# Side-chain substitutions in a minibinder against a helix-turn-helix protein

The target was a helix-turn-helix protein from Rhodobacterales. Its site was a mostly helical surface combining nonpolar and charged side chains.

Target sequence: MDVFSNAAQPSGMKKLVAAAILSPEMHPDRVGERITAIRETLSMTKAAFADSIALDRSTLTKVEAGTKGLDIAMGAKIADLYGIGLDFIYRGILSDAPLEIRAALAENMHAARTAKVAARLAPKEH

Starting 66-residue minibinder: NDDDDLDAETMDRIERLARRYAIARANGDEEEAERILDELGADGMSYEQQSYLIDAYIYFRKRILQ

In silico complex, binder last:
Amino acid sequence: MDVFSNAAQPSGMKKLVAAAILSPEMHPDRVGERITAIRETLSMTKAAFADSIALDRSTLTKVEAGTKGLDIAMGAKIADLYGIGLDFIYRGILSDAPLEIRAALAENMHAARTAKVAARLAPKEH
Amino acid sequence: NDDDDLDAETMDRIERLARRYAIARANGDEEEAERILDELGADGMSYEQQSYLIDAYIYFRKRILQ
Repeated sequence: MDVFSNAAQPSGMKKLVAAAILSPEMHPDRVGERITAIRETLSMTKAAFADSIALDRSTLTKVEAGTKGLDIAMGAKIADLYGIGLDFIYRGILSDAPLEIRAALAENMHAARTAKVAARLAPKEH
Repeated sequence: NDDDDLDAETMDRIERLARRYAIARANGDEEEAERILDELGADGMSYEQQSYLIDAYIYFRKRILQ
């Protein structure tokens, strides 16, 4: 599982760290799917979830759609309030989420991605 | 054109502010937390800088909680 070979030098560390940090799982598209999964696992509406973290609903909609990145303030509030680790939220590491909800999170992430892909393939009518 | 979004100076600055942000969050000090993000210029950060900030925060927050 070593995606980097010998990233030892400080002057080259930025590019190698950026590659690790910029894994597909940290892209807003993937983070948004996990935010949707969290909300659905908690059985909350967008309005209720946004209110719980002092975020307006339109911003949450953009975050879930992946058109706006999840800033650290919002990620931190979610983790603090619901106990779901930031390594899950930002990096997709399921083991940083509470054990009892991991299966639901995984299922809801898959559902969110499937729905988003279906919406993007749908004809643009109107 | 040698702008390094994550040069050592920038990484060090992000780490210091991430530590302060973690402390503010742990204390429930929302005003201080907002001031720190403003000082950091979080809205203007590149994707790499934001990712590093997130990593640093996770590191410090876990340490405070233990």

Initially, the binder's third helix supplied most of the interface, meeting target Ile72, Leu86 and Tyr90 and forming salt bridges with Asp80, Asp87 and Arg91. Structures and outcomes alike came from computer prediction, with nothing measured in a laboratory.

## 1. Serine 51 to arginine

Changing binder serine 51 to arginine raised predicted affinity. In the third helix, serine had touched target Ile21; the longer arginine kept that contact, hydrogen-bonded to the Ile21 backbone and reached target Met26. The added reach may have helped, although the pose also shifted, bringing binder Lys62 near the similarly charged target Arg91. This design became the running best.

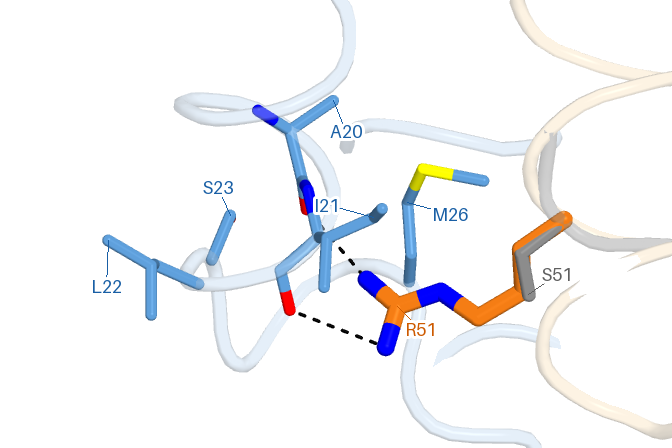
Serine 51 (gray, old binder overlaid on the new pose) to arginine (orange), with target Ile21, Ser23 and Met26 (blue). In every panel, a dashed line is a polar contact in that particular model; the description keeps to bonds found in a majority of the models.

## 2. Isoleucine 54 to leucine, tyrosine 59 to methionine

With isoleucine 54 changed to leucine and tyrosine 59 to methionine, computed binding fell sharply. Leu54 retained target Tyr90 but exchanged Ile72 for Met26, while Met59 lost the tyrosine's contact with target Met13. The pose shifted as well. Either third-helix substitution could have been responsible, and both were discarded.

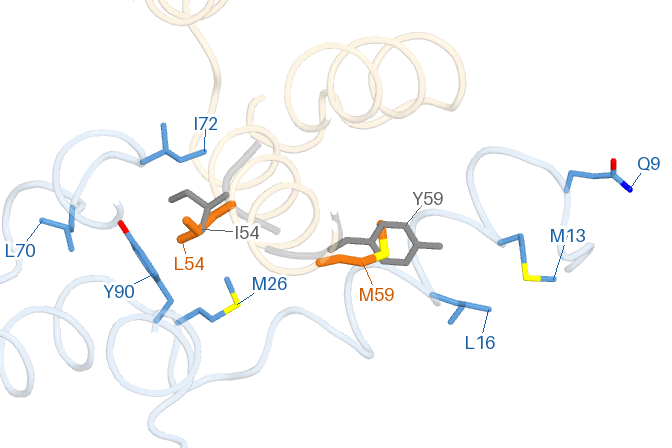
Isoleucine 54 to leucine and tyrosine 59 to methionine, with target Met13, Met26, Ile72 and Tyr90.

## 3. Alanine 8 to proline, glutamate 15 to alanine

Changing alanine 8 to proline and glutamate 15 to alanine, both in the first helix, was predicted to be helpful. Position 8 had no stable target contact either way, and Ala15 gave up the glutamate's contact with target Met13. In the shifted pose, binder Arg61 reached target Leu86 and binder Asp55 left target Met26. Neither substitution could be credited alone, and both were carried forward.

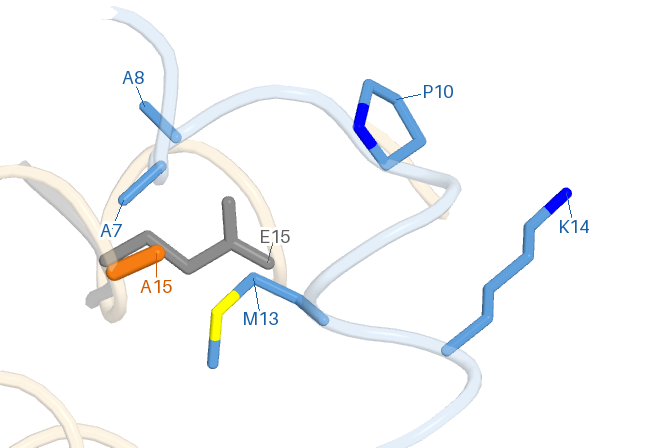
Glutamate 15 to alanine, with target Pro10, Met13 and Lys14.

## 4. Alanine 15 to valine

Changing alanine 15 to valine left predicted affinity about level. Neither side chain engaged the target consistently, which may explain why the extra bulk was tolerated. Alanine stayed.

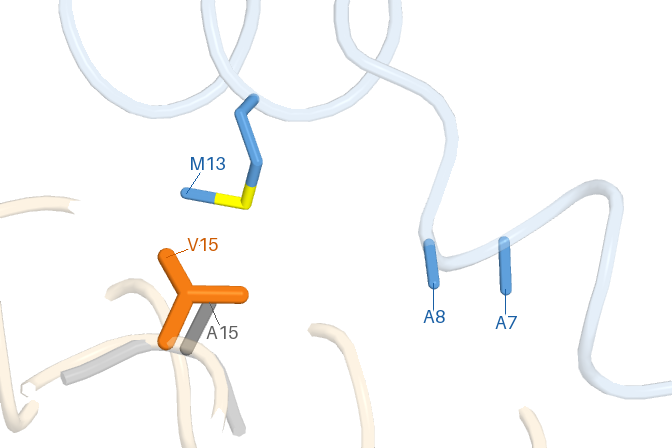
Alanine 15 to valine, with target Ala7, Ala8 and Met13.

## 5. Isoleucine 58 to serine

The substitution of isoleucine 58 to serine was expected to hurt greatly. From the third helix, isoleucine had nestled against target Leu86, Tyr90 and Arg91; with serine, the binder could not be placed reliably. A small polar side chain probably could not fill this largely nonpolar patch. Isoleucine was retained.

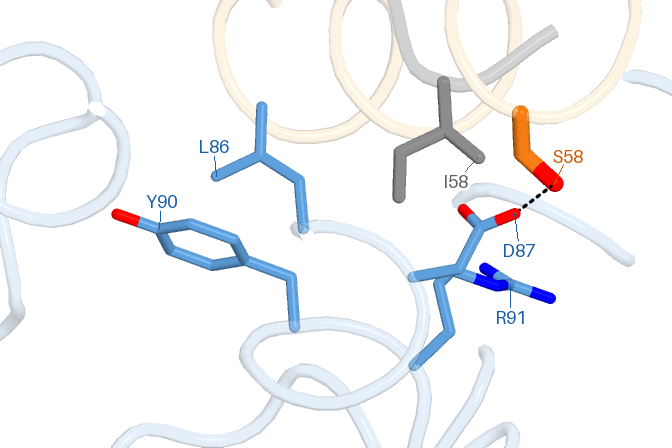
Isoleucine 58 to serine, with target Leu86, Asp87, Tyr90 and Arg91.

## 6. Tyrosine 21 to glutamine

After tyrosine 21 was changed to glutamine, the design was predicted to bind far more weakly. The first-helix tyrosine had rested against target Ile72, which an aromatic ring plausibly covered better than a polar amide could. The variant's placement was too uncertain to assign new contacts, and it was dropped.

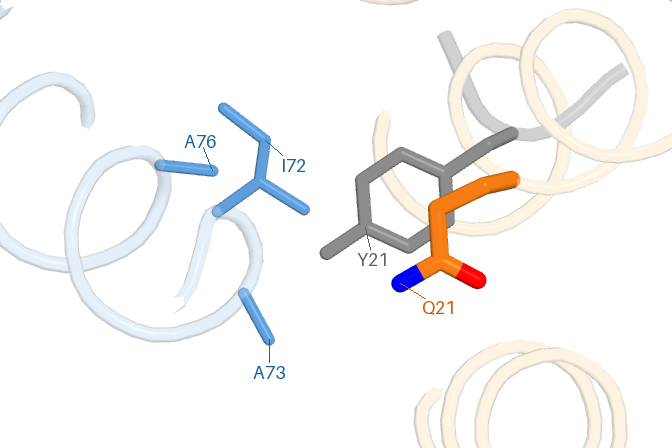
Tyrosine 21 to glutamine, with target Ile72, Ala73 and Ala76.

## 7. Tyrosine 52 to aspartate, arginine 61 to tyrosine

This round changed tyrosine 52 to aspartate and arginine 61 to tyrosine, and predicted affinity was much lower. Tyr52 had touched target Met13 and Val17, while Arg61 had paired with target Asp80 and lain against Leu86. No dependable arrangement emerged for the variant. Placing a charge beside nonpolar residues, removing a salt bridge, or both could explain the loss. Neither substitution was kept.

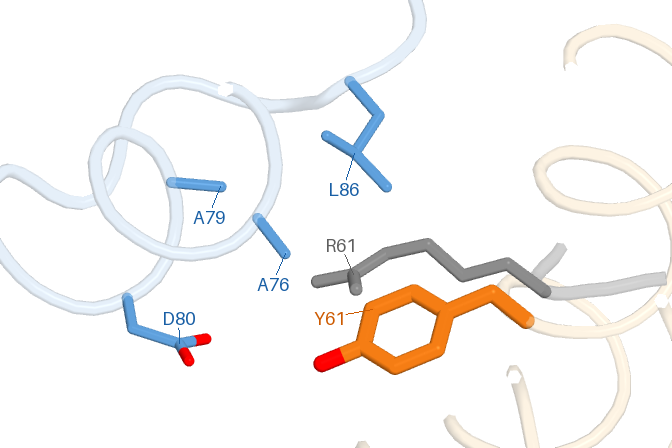
Arginine 61 to tyrosine, with target Ala76, Ala79, Asp80 and Leu86.

## 8. Alanine 42 to leucine

Changing alanine 42 to leucine made computed binding go up. In this binder loop, alanine had made no lasting target contact, whereas leucine reached target Asp71. Leucine cannot pair with a charge, so the benefit probably came from added surface contact next to target Ile72. Leu42 joined the running best.

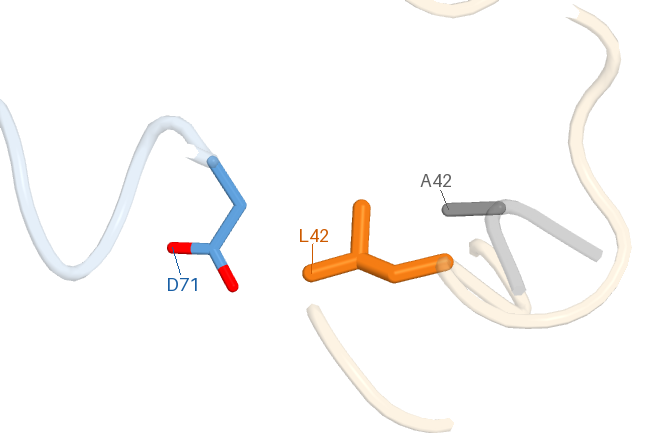
Alanine 42 to leucine, with target Asp71.

## 9. Arginine 51 to threonine

The substitution of arginine 51 to threonine was predicted to be harmless, though no improvement. By this stage, arginine touched only target Met26 and had lost its backbone hydrogen bond. Threonine met both Ile21 and Met26 on the target, suggesting that a positive charge was unnecessary here. The running best kept arginine.

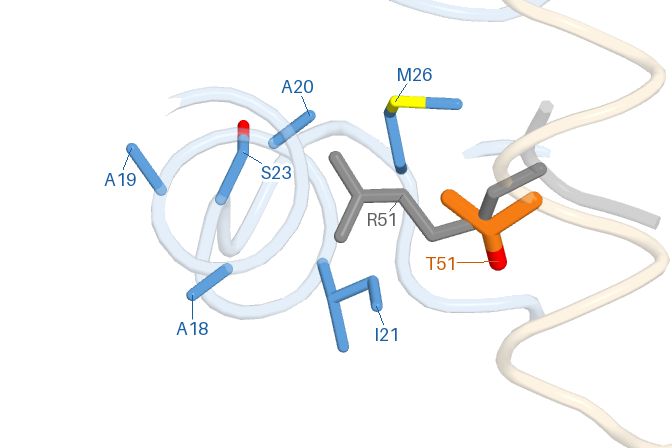
Arginine 51 to threonine, with target Ile21, Ser23 and Met26.

## 10. Aspartate 2 to proline

Changing aspartate 2 to proline was expected neither to help nor to hurt. The position lay in the binder's N-terminal loop, where neither residue held a target contact. Proline was not adopted.

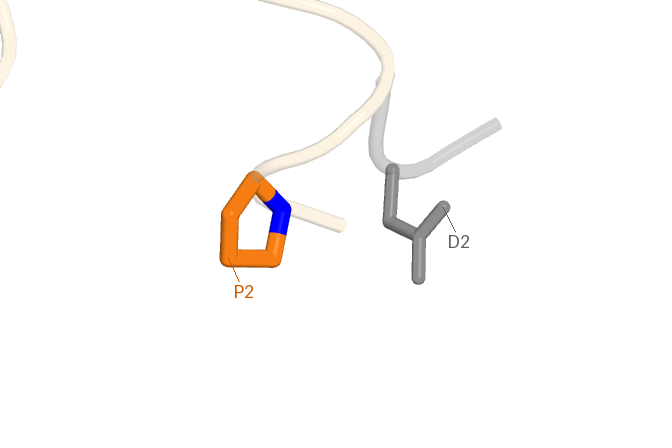
Aspartate 2 to proline, with the old binder overlaid on the new pose and no target residue near enough to draw.

## 11. Arginine 51 to valine

With arginine 51 changed to valine, computed binding was essentially unchanged. Valine traded target Met26 for Val17 and Ile21, and binder Tyr47 also reached Ile21. One set of nonpolar contacts apparently stood in for another. Arginine again stayed.

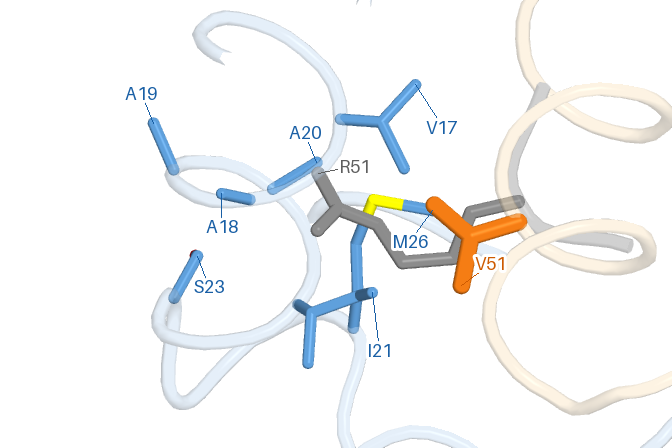
Arginine 51 to valine, with target Val17, Ile21 and Met26.

## 12. Arginine 25 to glutamine

Changing arginine 25 to glutamine was predicted to be very harmful. The first-helix arginine had lain against target Ala76 and formed a salt bridge with Asp80; the shorter, neutral glutamine only grazed Ala76. Binder Leu37 and Arg61 also lost target Ile72 and Leu86, respectively, although binder Tyr57 gained Ile72. The charge pair probably helped seat the wider interface, and arginine was retained.

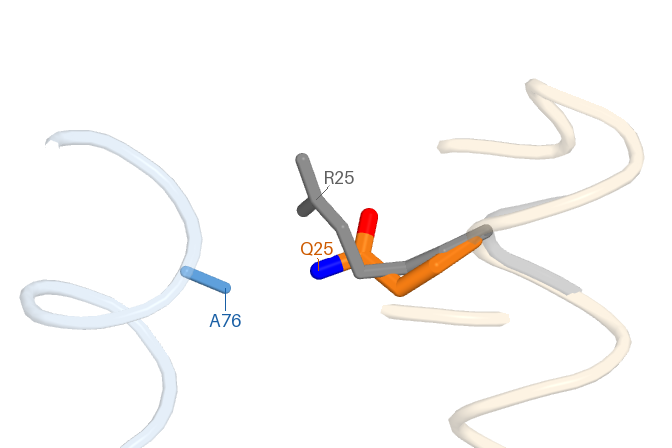
Arginine 25 to glutamine, with target Ala76 and the old binder overlaid on the new pose.

## 13. Aspartate 3 to glutamate

Lengthening aspartate 3 to glutamate gave similar predicted affinity. Neither acidic side chain engaged the target from this loop. Binder Tyr52 picked up target Met13 without evident benefit, and the substitution was set aside.

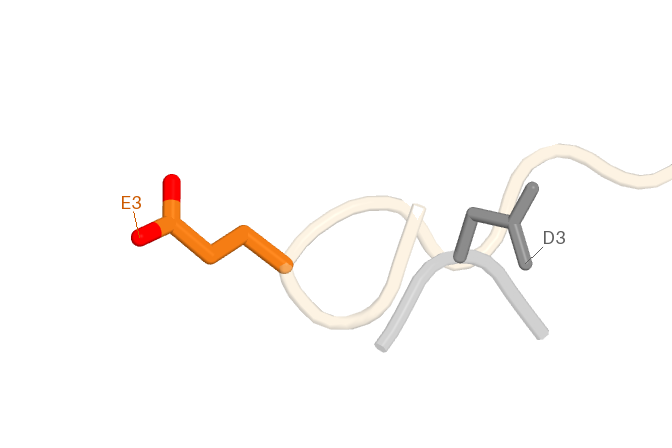
Aspartate 3 to glutamate, with the old binder overlaid on the new pose and no target residue within drawing range.

## 14. Aspartate 2 to glutamate, alanine 56 to methionine

With aspartate 2 changed to glutamate and alanine 56 to methionine, the design was predicted to bind about as tightly as before. Position 2 remained out of contact, while Met56 in the third helix lost the alanine's contact with target Phe4, which therefore seemed dispensable. Neither substitution was carried forward.

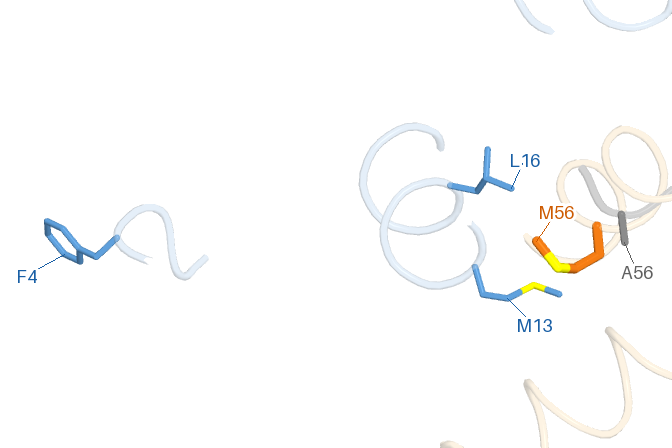
Alanine 56 to methionine, with target Phe4, Met13 and Leu16.

## 15. Tyrosine 59 to leucine

Changing tyrosine 59 to leucine was predicted to be neutral. The pose shifted and the tyrosine's contact with target Phe4 disappeared without a replacement. This tolerance pointed toward position 54 as the cause in round 2, although both the replacement at 59 and the surrounding design differed. Tyrosine stayed.

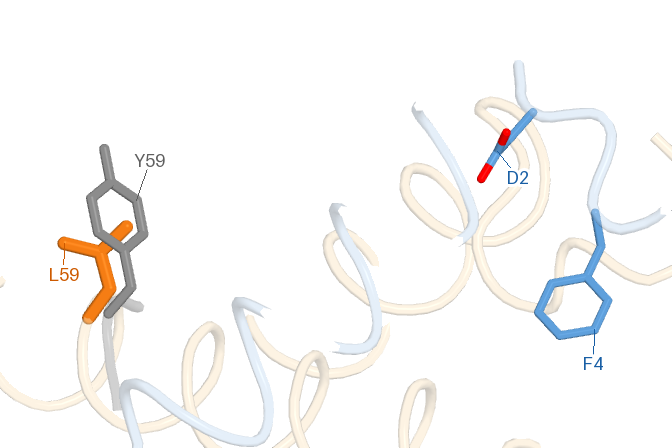
Tyrosine 59 to leucine, with target Asp2 and Phe4.

## 16. Isoleucine 54 to methionine, alanine 56 to valine

When isoleucine 54 was changed to methionine and alanine 56 to valine, computed binding went down steeply. Like isoleucine, Met54 touched target Met26, Ile72 and Tyr90, while Val56 lacked the alanine's contact with target Phe4. Binder Tyr57 replaced Leu37 against target Ile72. These contacts did not readily explain so large a loss; a poorer fit at 54 or valine's low helix propensity might have contributed. Both substitutions were rejected.

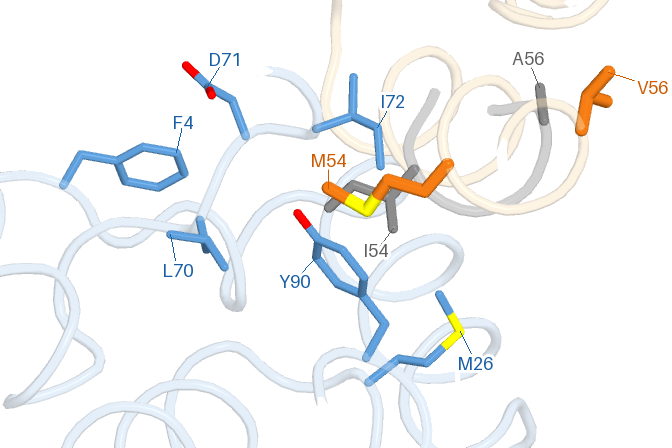
Isoleucine 54 to methionine and alanine 56 to valine, with target Phe4, Met26, Ile72 and Tyr90.

## The resulting design and the target's preferences

The overall best design came from round 8. It carried Pro8, Ala15, Leu42 and Arg51 and was predicted to bind far more tightly than the start, with a confidently modelled interface.

Final sequence: NDDDDLDPETMDRIARLARRYAIARANGDEEEAERILDELGLDGMSYEQQRYLIDAYIYFRKRILQ

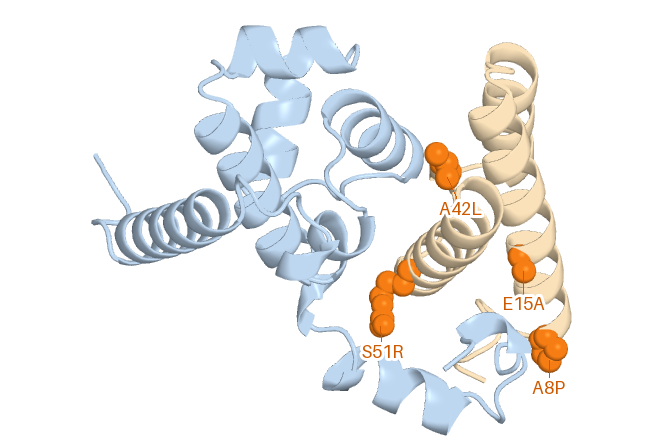
The final complex, with the target pale blue, the binder pale orange and side chains that differ from the start as orange spheres.

The predictions favored a nonpolar core bordered by complementary charges. Single substitutions gave the clearest support for an aromatic residue at binder position 21 against target Ile72, a bulky hydrophobic one at 58 against target Leu86 and Tyr90, and arginine at 25 opposite target Asp80. Leucine at 42 usefully extended the interface. Binder Ile54, Tyr52 and Arg61 also appeared worth preserving, although each was changed only alongside another residue. The salt bridges from binder Asp55 and Lys62 to target Arg91 and Asp87 went untested.

At binder position 51, arginine was favored over serine, and threonine or valine later served about equally well. Positions 2, 3, 15, 56 and 59 each tolerated some change. The predictions argued against putting small or polar side chains in place of the core residues, removing positive charges facing target Asp80 and, less certainly, exchanging Ile54 even for a similar hydrophobic residue.